The target was a prolyl-tRNA editing protein from Coriobacteriia.

Target sequence: MGSMEGSSSLGASEKRCEQADGEAAVGAKPDGQRTWPDTHTIPGALTKADIYALLDARGIEYEAVEHPPVFSVEQADAMARLPFAEHEAKNFFLRDPKHRNYYLVTVPDHKKVDLHVVQAQFESKRLSFASEEDLAERIGIYPGAVTPFAALNAEPGSIRVALDADFRRWGWVGCHPCSNTASVHVRCEDLVALLAEAGHEVEFIEL

Starting minibinder sequence: MTEQEEKEAKKILDAFAELFDQIKLKYLTDEKVTSEEAEKEAYELARKLMEVAKLVQPGNLEFFEYKAINLVFFVLEVQ

Predicted complex (target, then binder):
Amino acid sequence: MGSMEGSSSLGASEKRCEQADGEAAVGAKPDGQRTWPDTHTIPGALTKADIYALLDARGIEYEAVEHPPVFSVEQADAMARLPFAEHEAKNFFLRDPKHRNYYLVTVPDHKKVDLHVVQAQFESKRLSFASEEDLAERIGIYPGAVTPFAALNAEPGSIRVALDADFRRWGWVGCHPCSNTASVHVRCEDLVALLAEAGHEVEFIEL
Amino acid sequence: MTEQEEKEAKKILDAFAELFDQIKLKYLTDEKVTSEEAEKEAYELARKLMEVAKLVQPGNLEFFEYKAINLVFFVLEVQ
């Protein structure tokens, strides 16, 4: 388990790391774990609670681990001790030079990525990282919380979604539930089906 | 912030965002770059951003601090 987070300002983030004795709410979700409040609210975007409710409503098997939102020795230790750490993903949101096409790419956390392979998959010229503004506006998410679940906030056809083929081989994905205060472990096929239901056909990439 | 200050801040932040992109890209692609090295570079660049903010818009430091930490998290999320 990691530590607690607070407000979004730089000074408040540092203060959050130092306020271990604050009134931390002890919530039993899931199964008696300490919980952390969401650090950000983007109007109209799915929250951590919305993702849990969606998974529950669909009868999707998942394991959730709550953790603090900021990088620290305590957070790094918590992430390394996740029961599904070997399936944990990292994510990046890319755009083409004309800012017309956007790509949400999910890969195993410890993997280095050759962007030429990604560009070839999408038949794109040079790709660059989409901005923080793009994250909020296009997929309703903020830095540090990027996840394939964020595609649920996007209009069908407005982005392309790709997962590393390793996740299909493993059968599982570890990722954020639209919040940097938790990680969930879900079956790859269930995640793909959720995204397809929302109009996003997942492409699998050999990276 | 005034409209003029917002435009000026955007120019500063866009220039630094390009530099943070370079750190993130290097960390994402280069086998020799560790998470500790990427973190160190990101925080050093954030410090430089704050030095510029102090010179150009000393009345808006809280805004720049908020943006600087978000840029650090932008780099670190690909670890």

All structures and binding outcomes described here were computed rather than measured.

## Variant 1

L71Q was far superior to the starting design by the score and became the reference, the basis for further substitutions and comparisons. Neither side chain at this position in binder helix 3 kept a steady target contact. In helix 2, however, binder Glu36 gained packing against target Val73, while binder Glu39 met target Ser72 and hydrogen-bonded to the backbone of target Val73. The benefit was probably indirect.

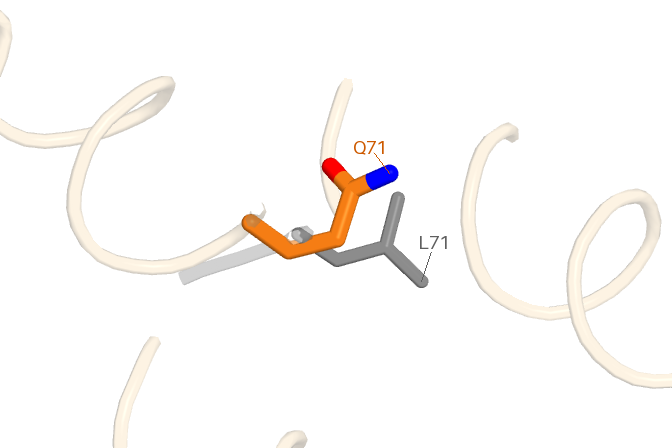
L71Q, with the old side chain gray and the new one orange; target residues, blue in close-ups, are too distant to appear. The close-ups each come from a single predicted structure, whose polar contacts are dashed; some don't hold up in repeat predictions, and the text doesn't count them.

## Variant 2

V33W/Q79Y was predicted to impair binding severely. In the reference, the backbone of loop residue Val33 hydrogen-bonded to target Lys112, and the terminal Gln79 lay against target His176. The variant could not be placed reliably, perhaps because one or both aromatic rings lacked room.

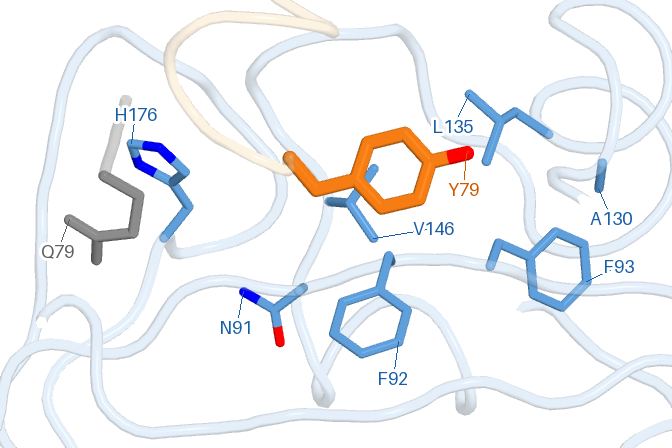
Q79Y, overlaid on the reference pose near target Phe92, Val146 and His176.

## Variant 3

R47D/F73V was predicted to improve binding and became the reference. Binder position 47, in helix 2, had no lasting target contact in either form. In helix 3, Phe73 had rested against target Pro69, Phe71, Pro143 and Gly144, and valine retained Phe71 and Pro143. A smaller hydrophobic side chain apparently sufficed, although the contacts did not explain the gain.

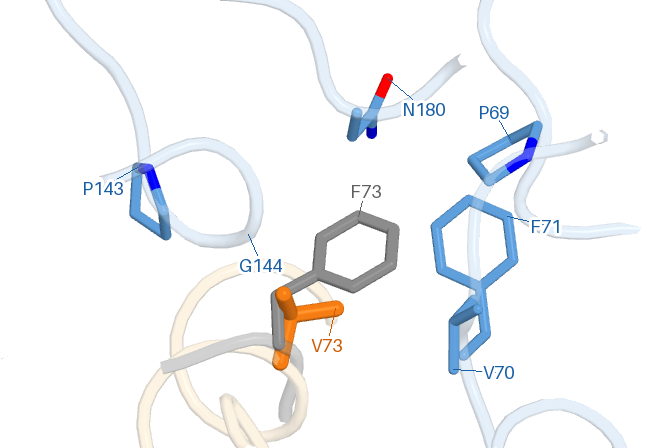
F73V beside target Pro69, Phe71, Pro143 and Gly144.

## Variant 4

F74W/E77F was computed to be highly unfavorable. In binder helix 3, Phe74 had contacted target Phe129, and Glu77 had hydrogen-bonded to the backbone of target Gly144 and Val146. Phenylalanine cannot make those bonds, which may be why no dependable binding mode emerged.

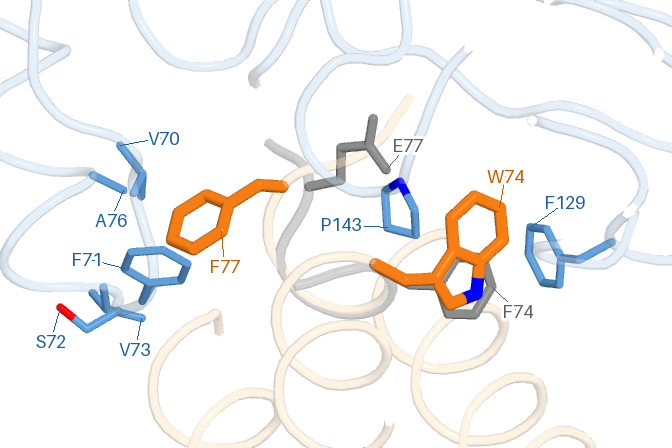
F74W/E77F, overlaid on the reference pose near target Phe71, Phe129 and Pro143.

## Variant 5

Y66K/F74S was far inferior by the score. Binder Tyr66 had packed against and hydrogen-bonded to target His40, while binder Phe74 met target Phe129. The modelled complex became uncertain, plausibly because helix 3 lost aromatic surface at both sites.

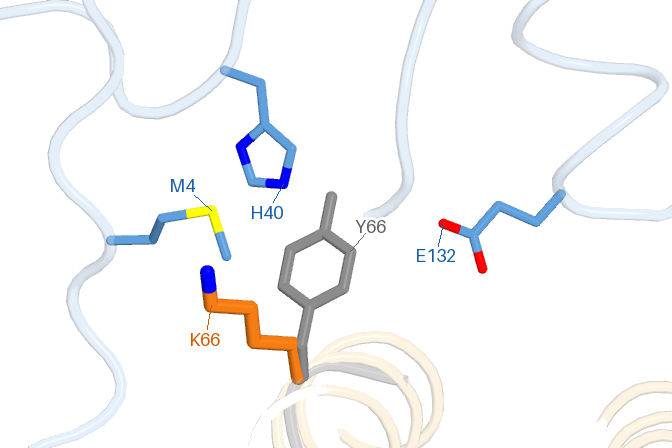
Y66K, overlaid on the reference pose near target His40 and Glu132.

## Variant 6

K24V was predicted to impair binding. This helix 1 position still touched target Phe129, but the binder shifted. Its Leu28 left Phe129, and its Asp30 and Val33 lost their backbone hydrogen bonds to target Lys112. Short, branched valine may have supported the helix's placement less well than lysine.

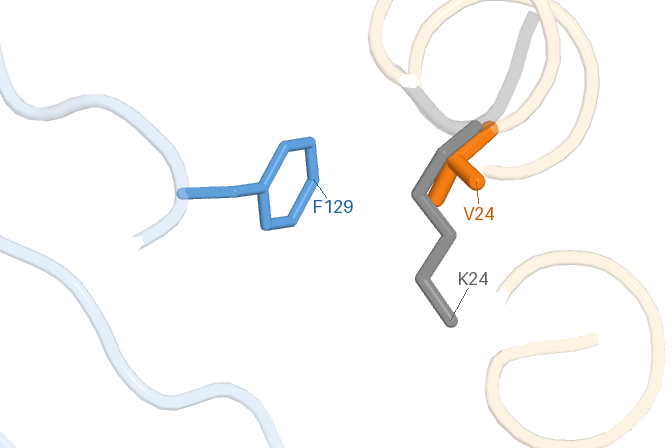
K24V beside target Phe129.

## Variant 7

For N70W/Q79T, the computed effect was strongly unfavorable. In binder helix 3, Asn70 had hydrogen-bonded to target Glu132, whereas tryptophan only lay against target Tyr142 and Pro143. Binder Thr79 gave up glutamine's hydrogen bond to target His176 and just grazed target Lys90. The binder also moved, taking its Ser35 and Glu36 off target Val73. The new packing seemingly could not repay these losses.

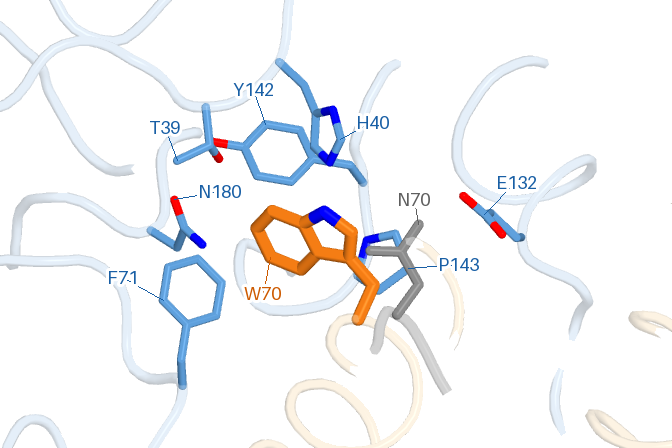
N70W with target Glu132, Tyr142 and Pro143.

## Variant 8

K24M/D30W was markedly inferior by the score. Binder Lys24 had contacted target Phe129, and the backbone of binder Asp30, in the loop after helix 1, had bonded to target Lys112. Tryptophan might have distorted that loop, but without a trustworthy model the cause stayed open.

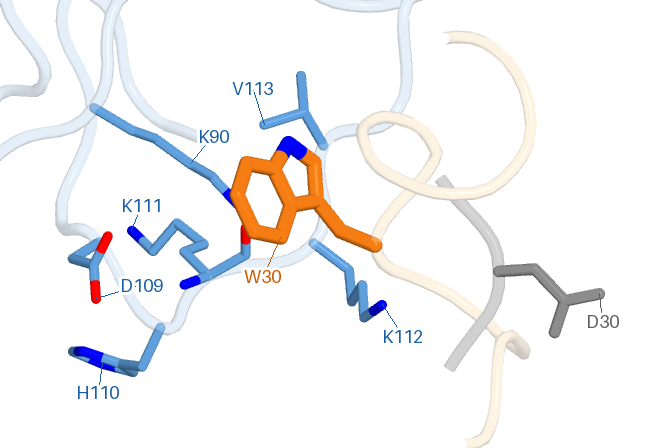
D30W, overlaid on the reference pose near target Asp109, Lys112 and Val113.

## Variant 9

T29D was predicted to impair binding greatly. Binder Thr29, at the end of helix 1, had rested on target Leu115, and the variant found no convincing placement. A carboxylate probably suited that hydrophobic neighbor poorly.

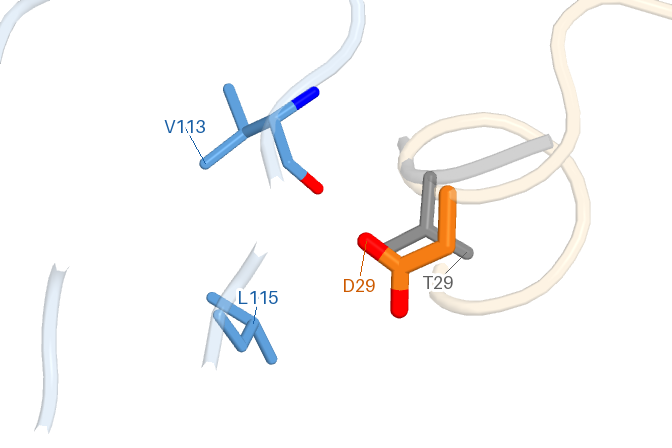
T29D, overlaid on the reference pose near target Val113 and Leu115.

## Variant 10

E31F/E77F was computed to be very unfavorable. Binder loop residue Glu31 had lain against target Lys112, and binder Glu77 had bonded to the target backbone. The complex could not be modelled with confidence, possibly because both polar sites received nonpolar rings.

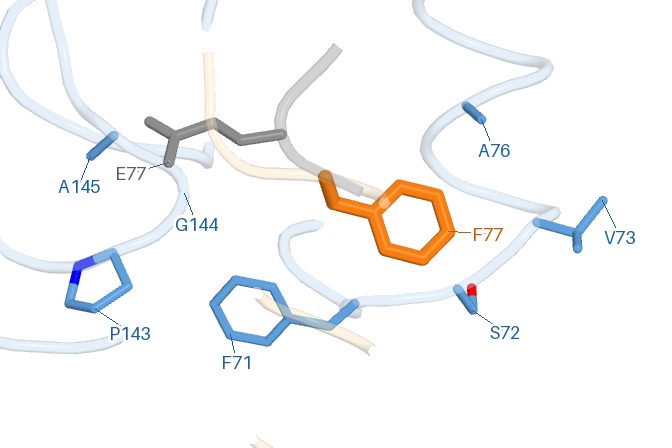
E77F with target Phe71, Pro143 and Gly144.

## Variant 11

E77V was far inferior by the score. This substitution alone left the binder without a reliable placement. Valine's side chain cannot accept hydrogen bonds from the backbone of target Gly144 and Val146, suggesting that the glutamate served as an anchor.

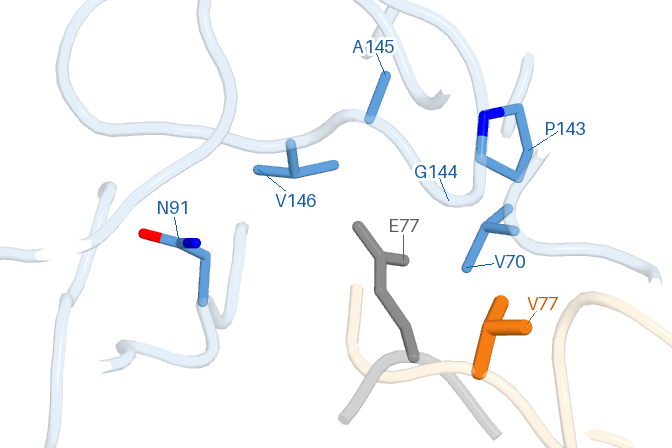
E77V with target Gly144, Ala145 and Val146.

## Variant 12

L76I was predicted to impair binding sharply. Binder Leu76, in helix 3, had touched target Ser72, whereas isoleucine held no steady contact. Binder Ser35 and Glu36 also parted from target Val73. Since leucine and isoleucine are isomers, shape probably mattered more than hydrophobicity alone.

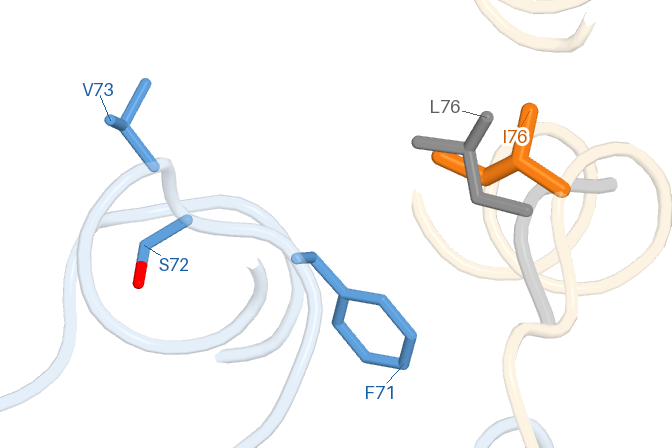
L76I with target Phe71, Ser72 and Val73.

## Variant 13

By the score, D21N/L76H was greatly inferior. Binder position 21, in helix 1, stayed against target Phe129, but binder His76 lost target Ser72 and merely brushed target Phe71. Binder Val78 gained packing on target Phe92 and Phe129, while binder Ser35 and Asn70 lost theirs on target Val73 and Glu132, respectively. Given L76I, losing leucine may well have contributed.

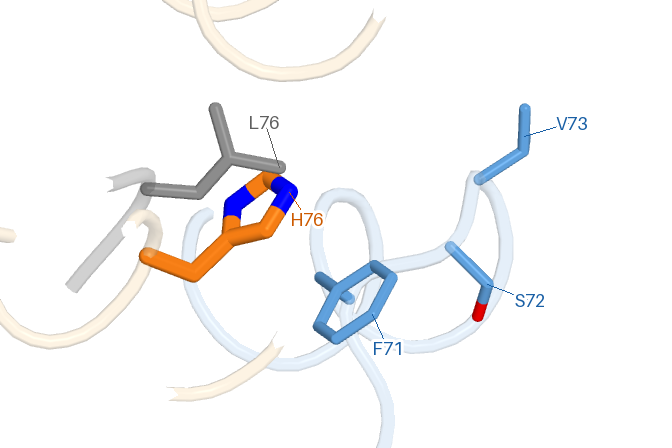
L76H with target Phe71, Ser72 and Val73.

## Variant 14

Y43F/Y66W was computed to be unfavorable. Without its hydroxyl, position 43 in binder helix 2 no longer bonded to the backbone of target Phe71. Binder Trp66 lay against target Thr39 and His40 but lacked tyrosine's hydrogen bond to His40. Either missing bond could have contributed, as could helix 2's lost packing on target Val73.

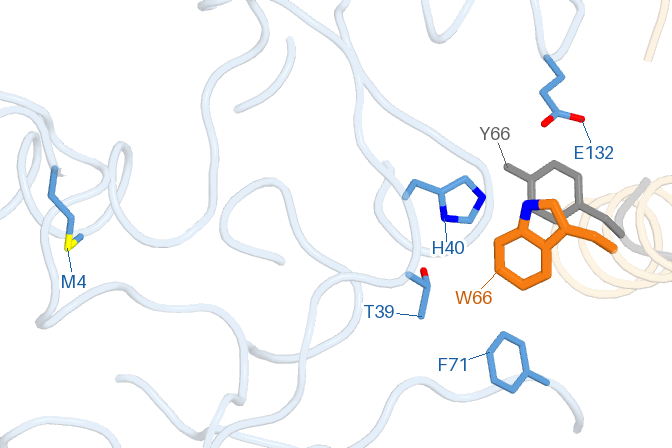
Y66W with target Thr39, His40 and Phe71.

## Variant 15

S35K/Q79L was superior by the score and became the reference. Binder Lys35, in helix 2, kept serine's contact with target Val73. Position 79 exchanged its hydrogen bond to target His176 for one between its own backbone and target Lys90. The binder shifted, bringing its Tyr27 against target Lys112 and its Val78 against target Phe92, while its Leu25 left target Leu115 and its Leu28 left target Val113. The new seating may explain the gain, but neither substitution was tested alone.

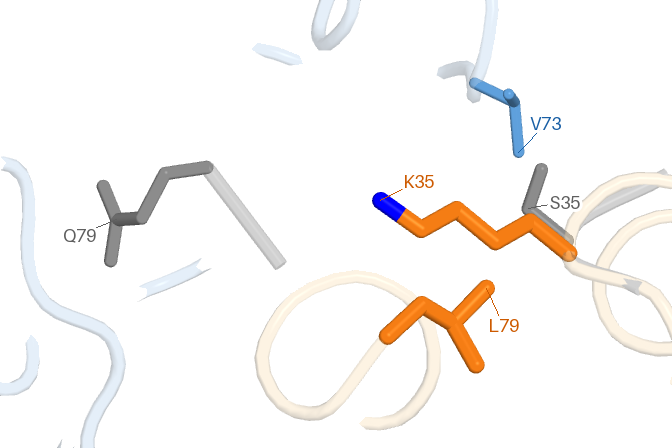
S35K/Q79L with target Val73, the earlier binder overlaid on the new pose.

## Variant 16

D21I/V73A was predicted to impair binding substantially. Binder Ile21 still met target Phe129, while binder Ala73 kept target Phe71 but lost Pro143. The binder moved, and its Tyr27 packing and Asp30 hydrogen bond to target Lys112 disappeared, although its Gln71 gained a bond to target Glu132. Alanine may have been too small, but its effect was not isolated.

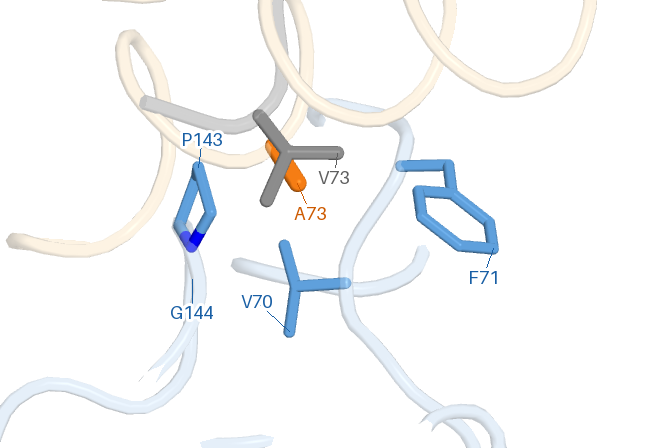
V73A with target Phe71 and Pro143.

## Final design and target preferences

Variant 15 was the best overall, carrying S35K/R47D/L71Q/F73V/Q79L, and was far superior to the start by the score.

Final sequence: MTEQEEKEAKKILDAFAELFDQIKLKYLTDEKVTKEEAEKEAYELADKLMEVAKLVQPGNLEFFEYKAINQVVFVLEVL

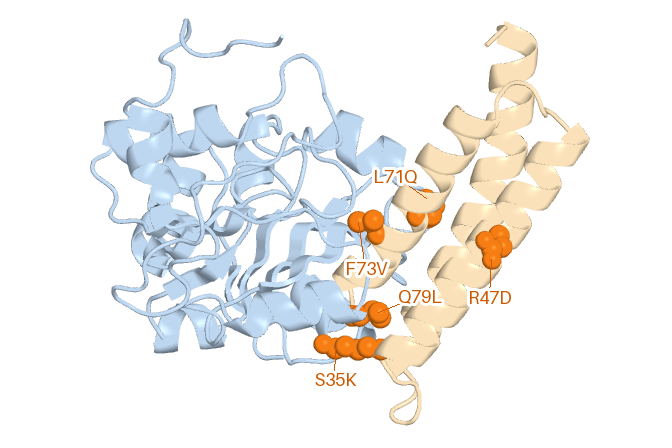
The final complex, with the target pale blue, the binder pale orange and side chains differing from the start as orange spheres.

The predictions favored a binder helix 3 with glutamate at 77, bonding to the backbone of target Gly144 to Val146, and leucine at 76, beside target Phe71 and Ser72. They preferred glutamine over leucine at binder position 71, despite its lack of steady contacts. In helix 1, which covered target Phe129, they favored lysine over valine at 24 and threonine over aspartate at 29.

Paired substitutions gave less certain support for the binder's hydrophobic Val73 and Phe74, against target Pro143, and for its Tyr43, Tyr66 and Asn70, hydrogen-bonded to target Phe71, His40 and Glu132. The predictions argued against nonpolar residues at 77, isoleucine or histidine at 76 and, more tentatively, bulky aromatics in the binder loop facing target Lys112.